Side-chain replacements in a minibinder against a Pseudomonadota transcriptional regulator

The starting design was a 67-residue minibinder, two helices joined by a loop, with no well-defined position on its target, a transcriptional regulator from Pseudomonadota. All structures and binding effects here were computed, so however plausible, they remain unmeasured predictions.

Target: MLRLSKKLLFALEAVVDIAHNGGAEPVQSKEITRRQGIPQRYLEQVMQQLVHAEILEGVRGPRGGYRLARERRKITIGDIARVVRAMEKTDDPMADPAGSDLGHKVVRPVWQDIQDELMERLDGITVADLCQRAVEQGIRSEAMTRMDFSI

Starting binder: NFKDDLDRFGRRMRDKAQRRAIAEGFGPRRVREARRIIQIGVDEGIFSREVLEGPIREAQDAAAARQ

In silico complex, binder last:
Amino acid sequence: MLRLSKKLLFALEAVVDIAHNGGAEPVQSKEITRRQGIPQRYLEQVMQQLVHAEILEGVRGPRGGYRLARERRKITIGDIARVVRAMEKTDDPMADPAGSDLGHKVVRPVWQDIQDELMERLDGITVADLCQRAVEQGIRSEAMTRMDFSI
Amino acid sequence: NFKDDLDRFGRRMRDKAQRRAIAEGFGPRRVREARRIIQIGVDEGIFSREVLEGPIREAQDAAAARQ
Repeated sequence: MLRLSKKLLFALEAVVDIAHNGGAEPVQSKEITRRQGIPQRYLEQVMQQLVHAEILEGVRGPRGGYRLARERRKITIGDIARVVRAMEKTDDPMADPAGSDLGHKVVRPVWQDIQDELMERLDGITVADLCQRAVEQGIRSEAMTRMDFSI
Repeated sequence: NFKDDLDRFGRRMRDKAQRRAIAEGFGPRRVREARRIIQIGVDEGIFSREVLEGPIREAQDAAAARQ
């Protein structure tokens, strides 16, 4: 079942952070935890799986860190969501063999169709789209001072 | 707005359940039951819409903070 989870949010925030801040230099995990407030342990787990899925790549050495393994236009929210879903190993509650004939023949197929439709929409949104929207929102909000720069 | 989007999503899900229940040969009582069950699932599963829209808003806010 596709749900908003902390791991999914942390994964999306980390990838966007790397895409937005990763100019010439790789982005270090400690910078992501500091900027985004992501618990280090969760970030490490997510980053390992994102590297395994070839969404990110690790760069070793003193100037090492992470960068995108693909162009930001070639990475979708759906790609990231699939990685997180695999990590969580969450059983679909609708896969339980118990239940009524109405449930098995109607409710579960409809719910599956809706999950497929949501995933298809996530596959239509790229990391580039997220970065572009972030830039546009930041430009439109430049007059607004962030009173929480240290919060 | 968010309430309108949720209502539209809920109606679409209920209509899918109705069409499928009719196609499977269920009578009107079961059709209504299927619609009700889907509505309850939508009400409990509201987070699915936030997956589609929430990360974009958070990325926008993060970019603004970095300016």

Each mutant was compared with the working design, the best binder up to that point, which at first was the starting sequence.

F26P, in the binder's loop, ranked worse. The replacement traded an aromatic side chain for a backbone-restricting ring, but neither version docked reliably, so contacts could not explain the result.

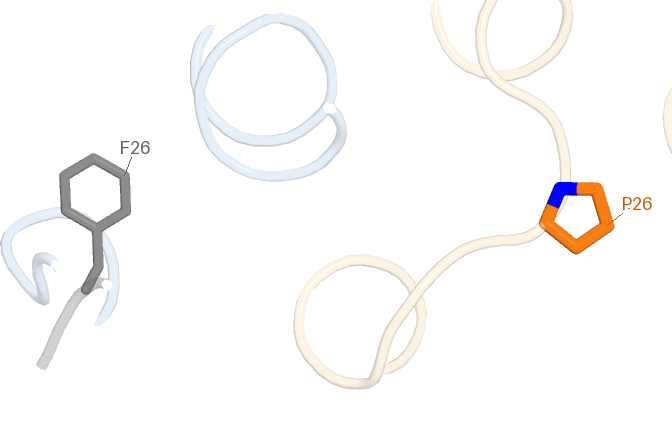
F26P, with the old binder overlaid on the new pose and no target residue near enough to draw; close-ups show old side chains in gray, new ones in orange and target residues in blue. Dashes in these pictures mark polar contacts in a single prediction; a bond that most other predictions lack is treated as absent in the text.

E24P, in the first helix, also came out behind in the prediction. There was again no dependable pose to interpret, although proline lacks a backbone NH and may have disturbed the helix.

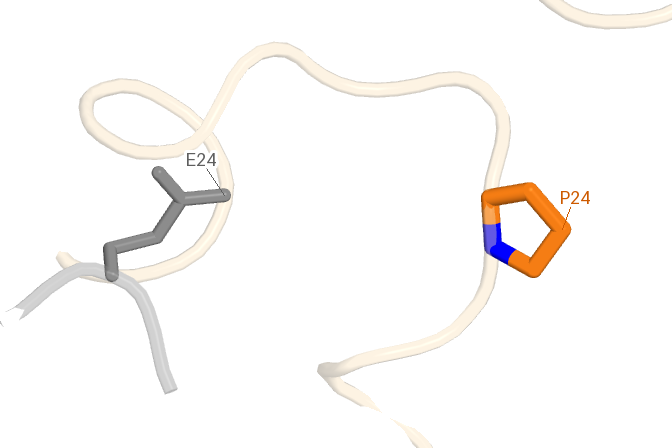
E24P, with the old binder overlaid on the new pose and no target residue within drawing range.

E50A, in the second helix, was predicted to be tolerated, with about the same rank. The alanine only grazed target L4, and the replacement was not kept.

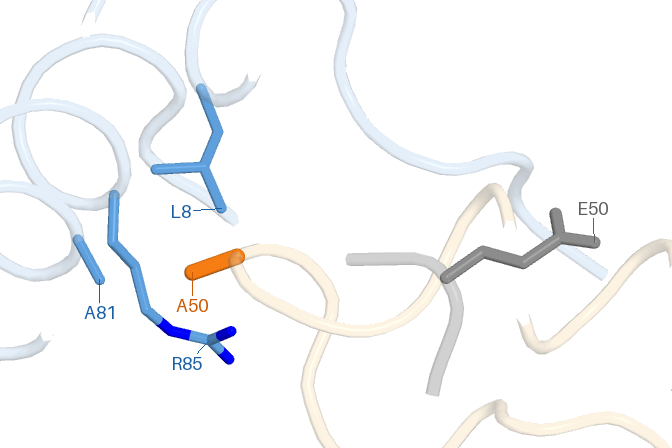
E50A near target L8, A81 and R85, with the old binder overlaid on the new pose.

With I38W+R66T, both in the second helix, predicted affinity fell. The binder remained unplaced, and the effect of the bulky tryptophan could not be separated from that of losing the arginine.

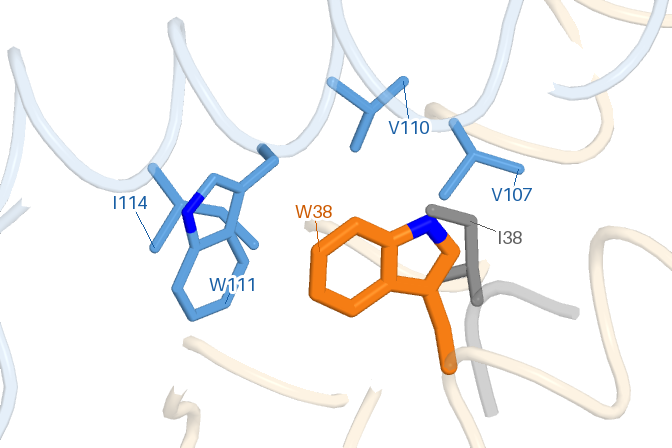
I38W with target V107, V110, W111 and I114.

A59H+A65S left the ranking essentially unchanged. These more polar residues late in the second helix brought no settled pose, and the starting sequence stayed in use.

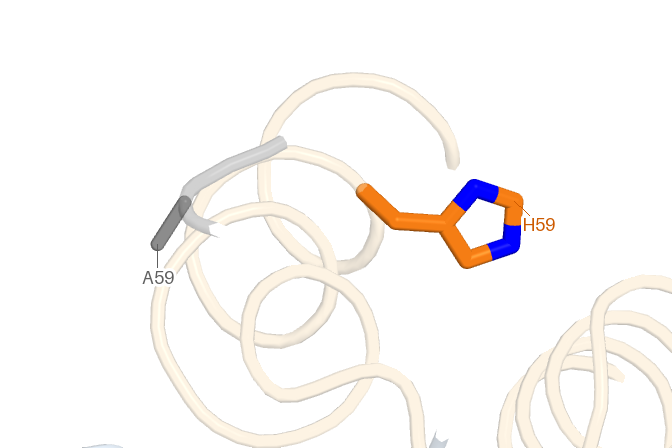
A59H, with the old binder overlaid on the new pose and no target residue close enough to show.

M13F+G45A ranked better and became the working design. The binder now had a defined position. In its first helix, F13 lay against target V110, D113, I114 and E117. In its second, A45 packed against target W111 and made a backbone-to-backbone hydrogen bond with target L4. A rigid aromatic ring plausibly suited the partly nonpolar face of the target helix, and alanine favors a helix more than glycine does, but neither replacement was tested alone.

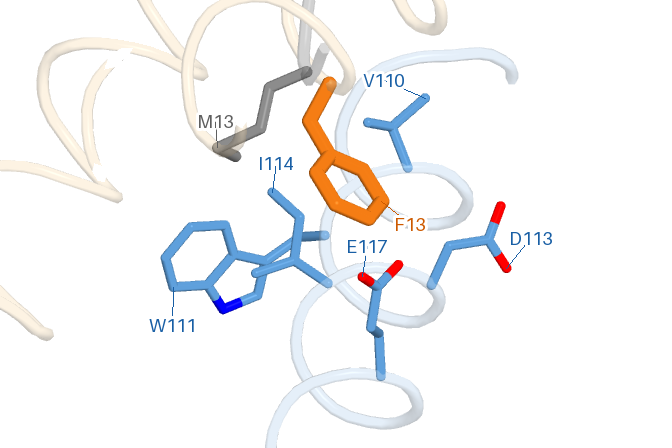
M13F with target V110, W111, D113, I114 and E117.

The modelled interface deteriorated with E44I+E58K, both in the second helix. Binder E44 had only brushed target R3, and binder E58 had no lasting partner, yet the mutant lost its defined pose. Such sparse contacts did not account for that.

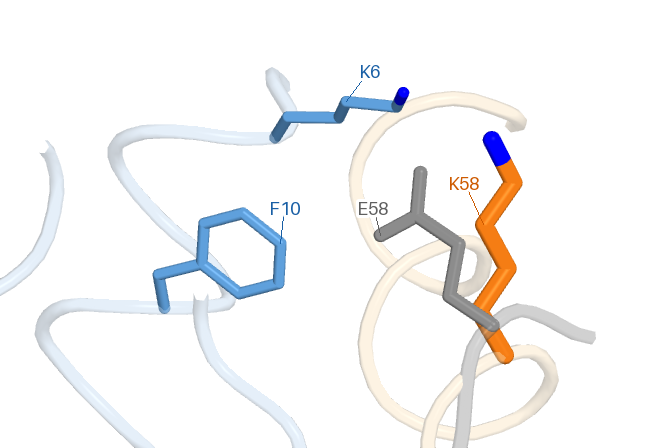
E58K near target K6 and F10, with the mutant overlaid on the earlier design's pose.

F9V, in the first helix, was predicted to be damaging. The phenylalanine had rested against target I114, E117, L118 and R121, whereas the valine mutant could not be placed reliably. Valine was probably too short to cover that surface, and it also suits helices less well.

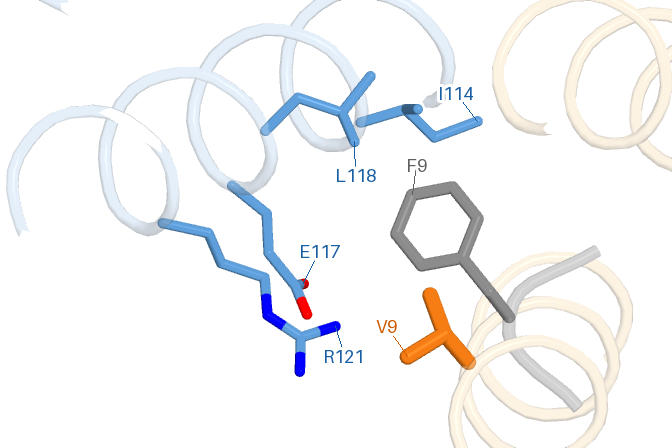
F9V with target I114, E117, L118 and R121.

Predicted affinity rose sharply with R49L, in the second helix, and the replacement was carried forward. The arginine had made no consistent contact, while the leucine packed against target L118 and R121. A nonpolar side chain likely fitted better than a positive one beside a leucine and another arginine.

The pose also shifted. Binder D5 gained a salt bridge to target R121, and binder R12 moved away from that like charge. Binder I38 settled against target V107 and W111, while binder F9 left target I114 and L118.

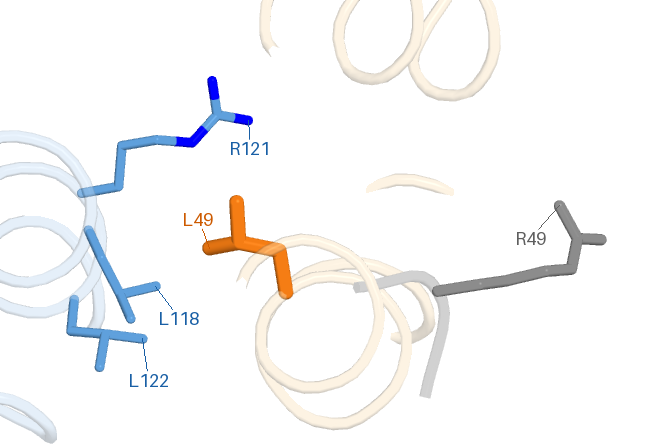
R49L with target L118, R121 and L122, the old binder overlaid on the new pose.

R20N, in the first helix, made little difference to the prediction and was not adopted. The arginine had hydrogen-bonded to the backbone of target K105 and lain against target V106 and P109. The shorter asparagine only skimmed target V106 and V110, which suggested that the arginine's contacts were dispensable.

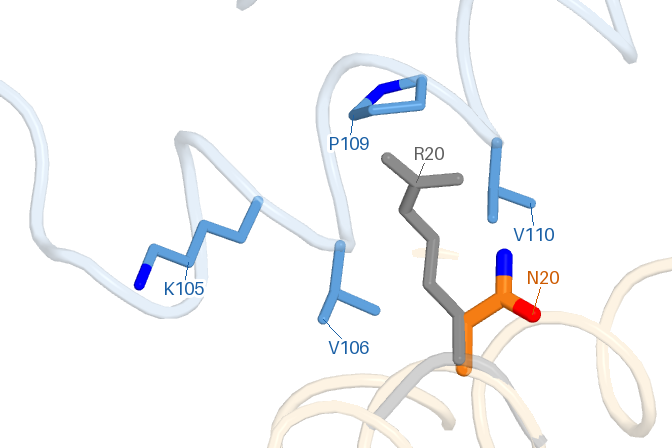
R20N with target K105, V106, P109 and V110.

E50R came out ahead in the prediction and joined the working design. The glutamate had formed a salt bridge with target R146. The arginine instead paired with target E142 and hydrogen-bonded to target T145, though it sat near the like charge of R146. Binder F47 also gained packing on target A143, and binder P55 on target G138 and I139, while binder I38 lost target I114. The new polar partners and neighboring packing apparently outweighed the repulsion. The earlier indifference to alanine here came from a design that had yet to dock.

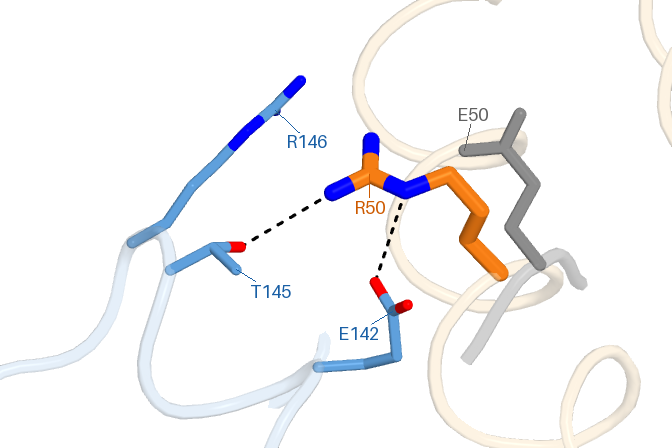
E50R with target E142, T145 and R146.

R57K, in the second helix, was predicted to be roughly neutral and was left out. The arginine had been close to the like charge of target R121, and the lysine had no persistent contact. Elsewhere, binder I38 regained target I114 and binder E44 paired with target R146, but binder I37 and I38 both lost target W111. These changes may have offset one another.

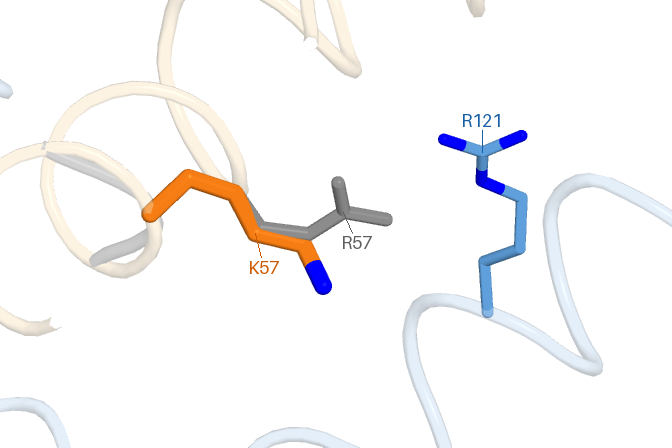
R57K with target R121.

A17I+V51S ranked far worse. In the binder's first helix, A17 had touched target V110, and the isoleucine also reached target V106 and V107. In the second, V51 had nestled among target L4, I139, E142 and A143, of which the serine kept only L4. Binder F47 also lost target A143, and binder I38 lost target V107. A small polar residue in a largely nonpolar site was a plausible cause, but crowding by the isoleucine could not be excluded.

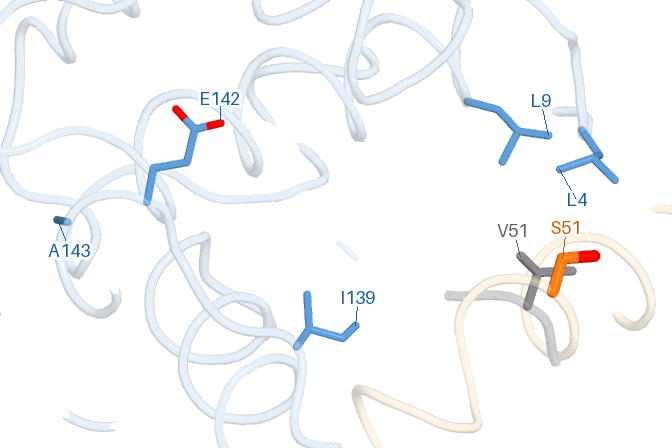
V51S with target L4, L9, I139, E142 and A143.

With E53D, in the second helix, predicted affinity fell steeply although the charge was preserved. The glutamate had formed a salt bridge with target R121 and packed against target I125. Aspartate, one methylene shorter, held neither contact, suggesting that reach mattered. The pose shifted and partly undid the arrangement that came with R49L: binder D5 lost its bridge to target R121, binder R12 again approached that arginine, and binder I38 left target W111.

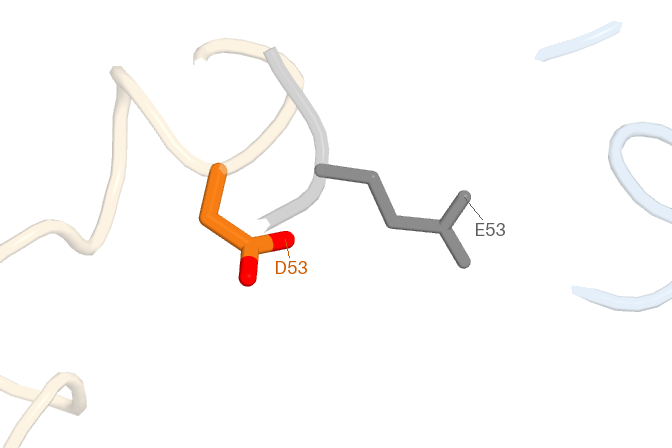
E53D, with the old binder overlaid on the new pose and no target residue near enough to appear.

E44F+L49Y came out far behind in the prediction. Binder F44 found no stable partner in place of the glutamate's faint contact with target R3. Binder Y49 gave up the leucine's packing on target L118 and R121 and only grazed target L122. The pose moved, taking binder I37 and I38 off target W111. Tyrosine may have been too bulky for the site, though the replacement at position 44 could also have contributed.

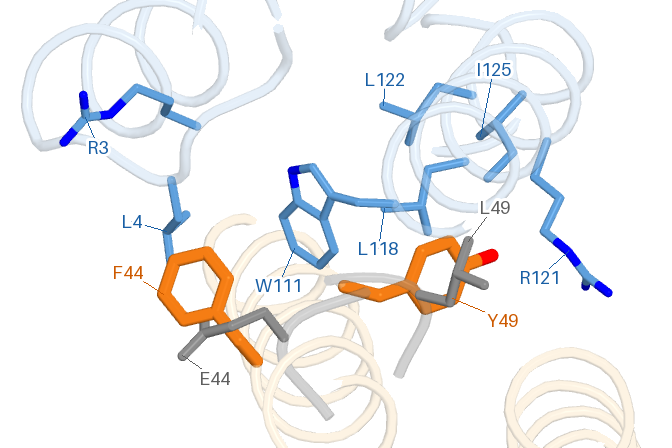
E44F+L49Y with target R3, L4, W111, L118, R121, L122 and I125.

E44Q on its own ranked worse. The glutamine lightly touched target M1 and W111 instead of R3. Binder I56 and A59 gained packing on target R133, while binder F47 lost target A143 and binder I37 and I38 lost target W111. Every mutant that removed the charge at position 44 had ranked lower, hinting at a useful attraction to nearby target arginines, but the direct contacts were too slight to establish this.

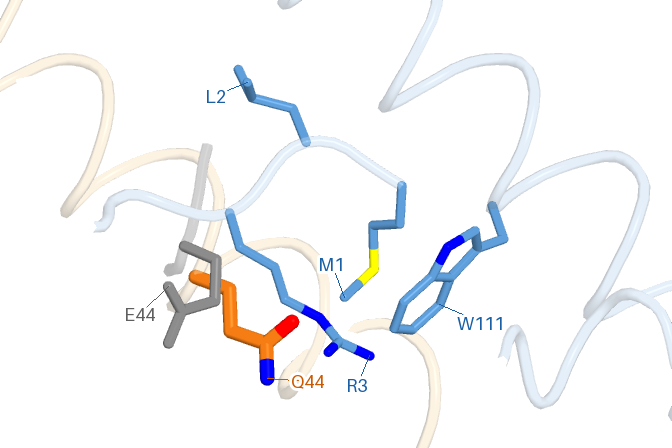
E44Q with target M1, L2, R3 and W111.

The best design overall carried M13F+G45A+R49L+E50R. It ranked far better than the start and had a confidently predicted interface.

Final binder: NFKDDLDRFGRRFRDKAQRRAIAEGFGPRRVREARRIIQIGVDEAIFSLRVLEGPIREAQDAAAARQ

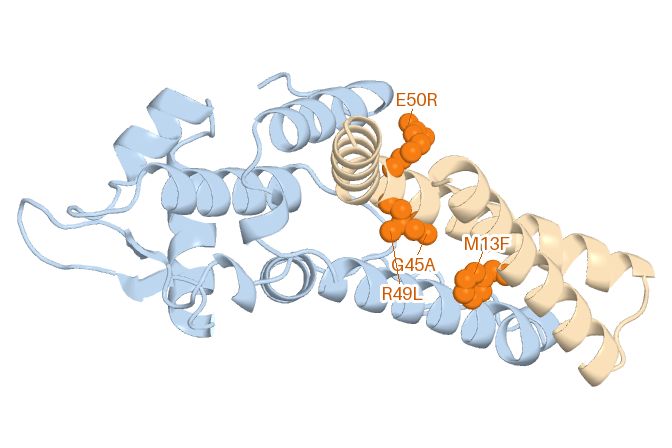
The final complex, with the target in pale blue, the binder in pale orange and side chains that differ from the start as orange spheres.

Taken together, the predictions favored nonpolar coverage of the target's helical surface from V106 to I125. On the binder, that meant phenylalanine at 9, leucine at 49 against target L118 and R121, and the jointly introduced F13 and A45, with I37 and I38 lying over target V107 and W111. Binder F47, V51, L52 and P55 covered a second patch around target L4, I139 and A143.

Among charged binder residues, the predictions favored a full-length glutamate at 53, which shared target R121 with D5, an arginine at 50 facing target E142, and retention of E44. Positions 20 and 57 each accepted the alternative tried. The predictions argued against shortening F9 or E53, a positive charge at 49, and proline at 24 or 26 (tested only in the undocked design). Less certainly, since each came paired with another replacement, they disfavored serine at 51 and a bulky aromatic at 38 or 49.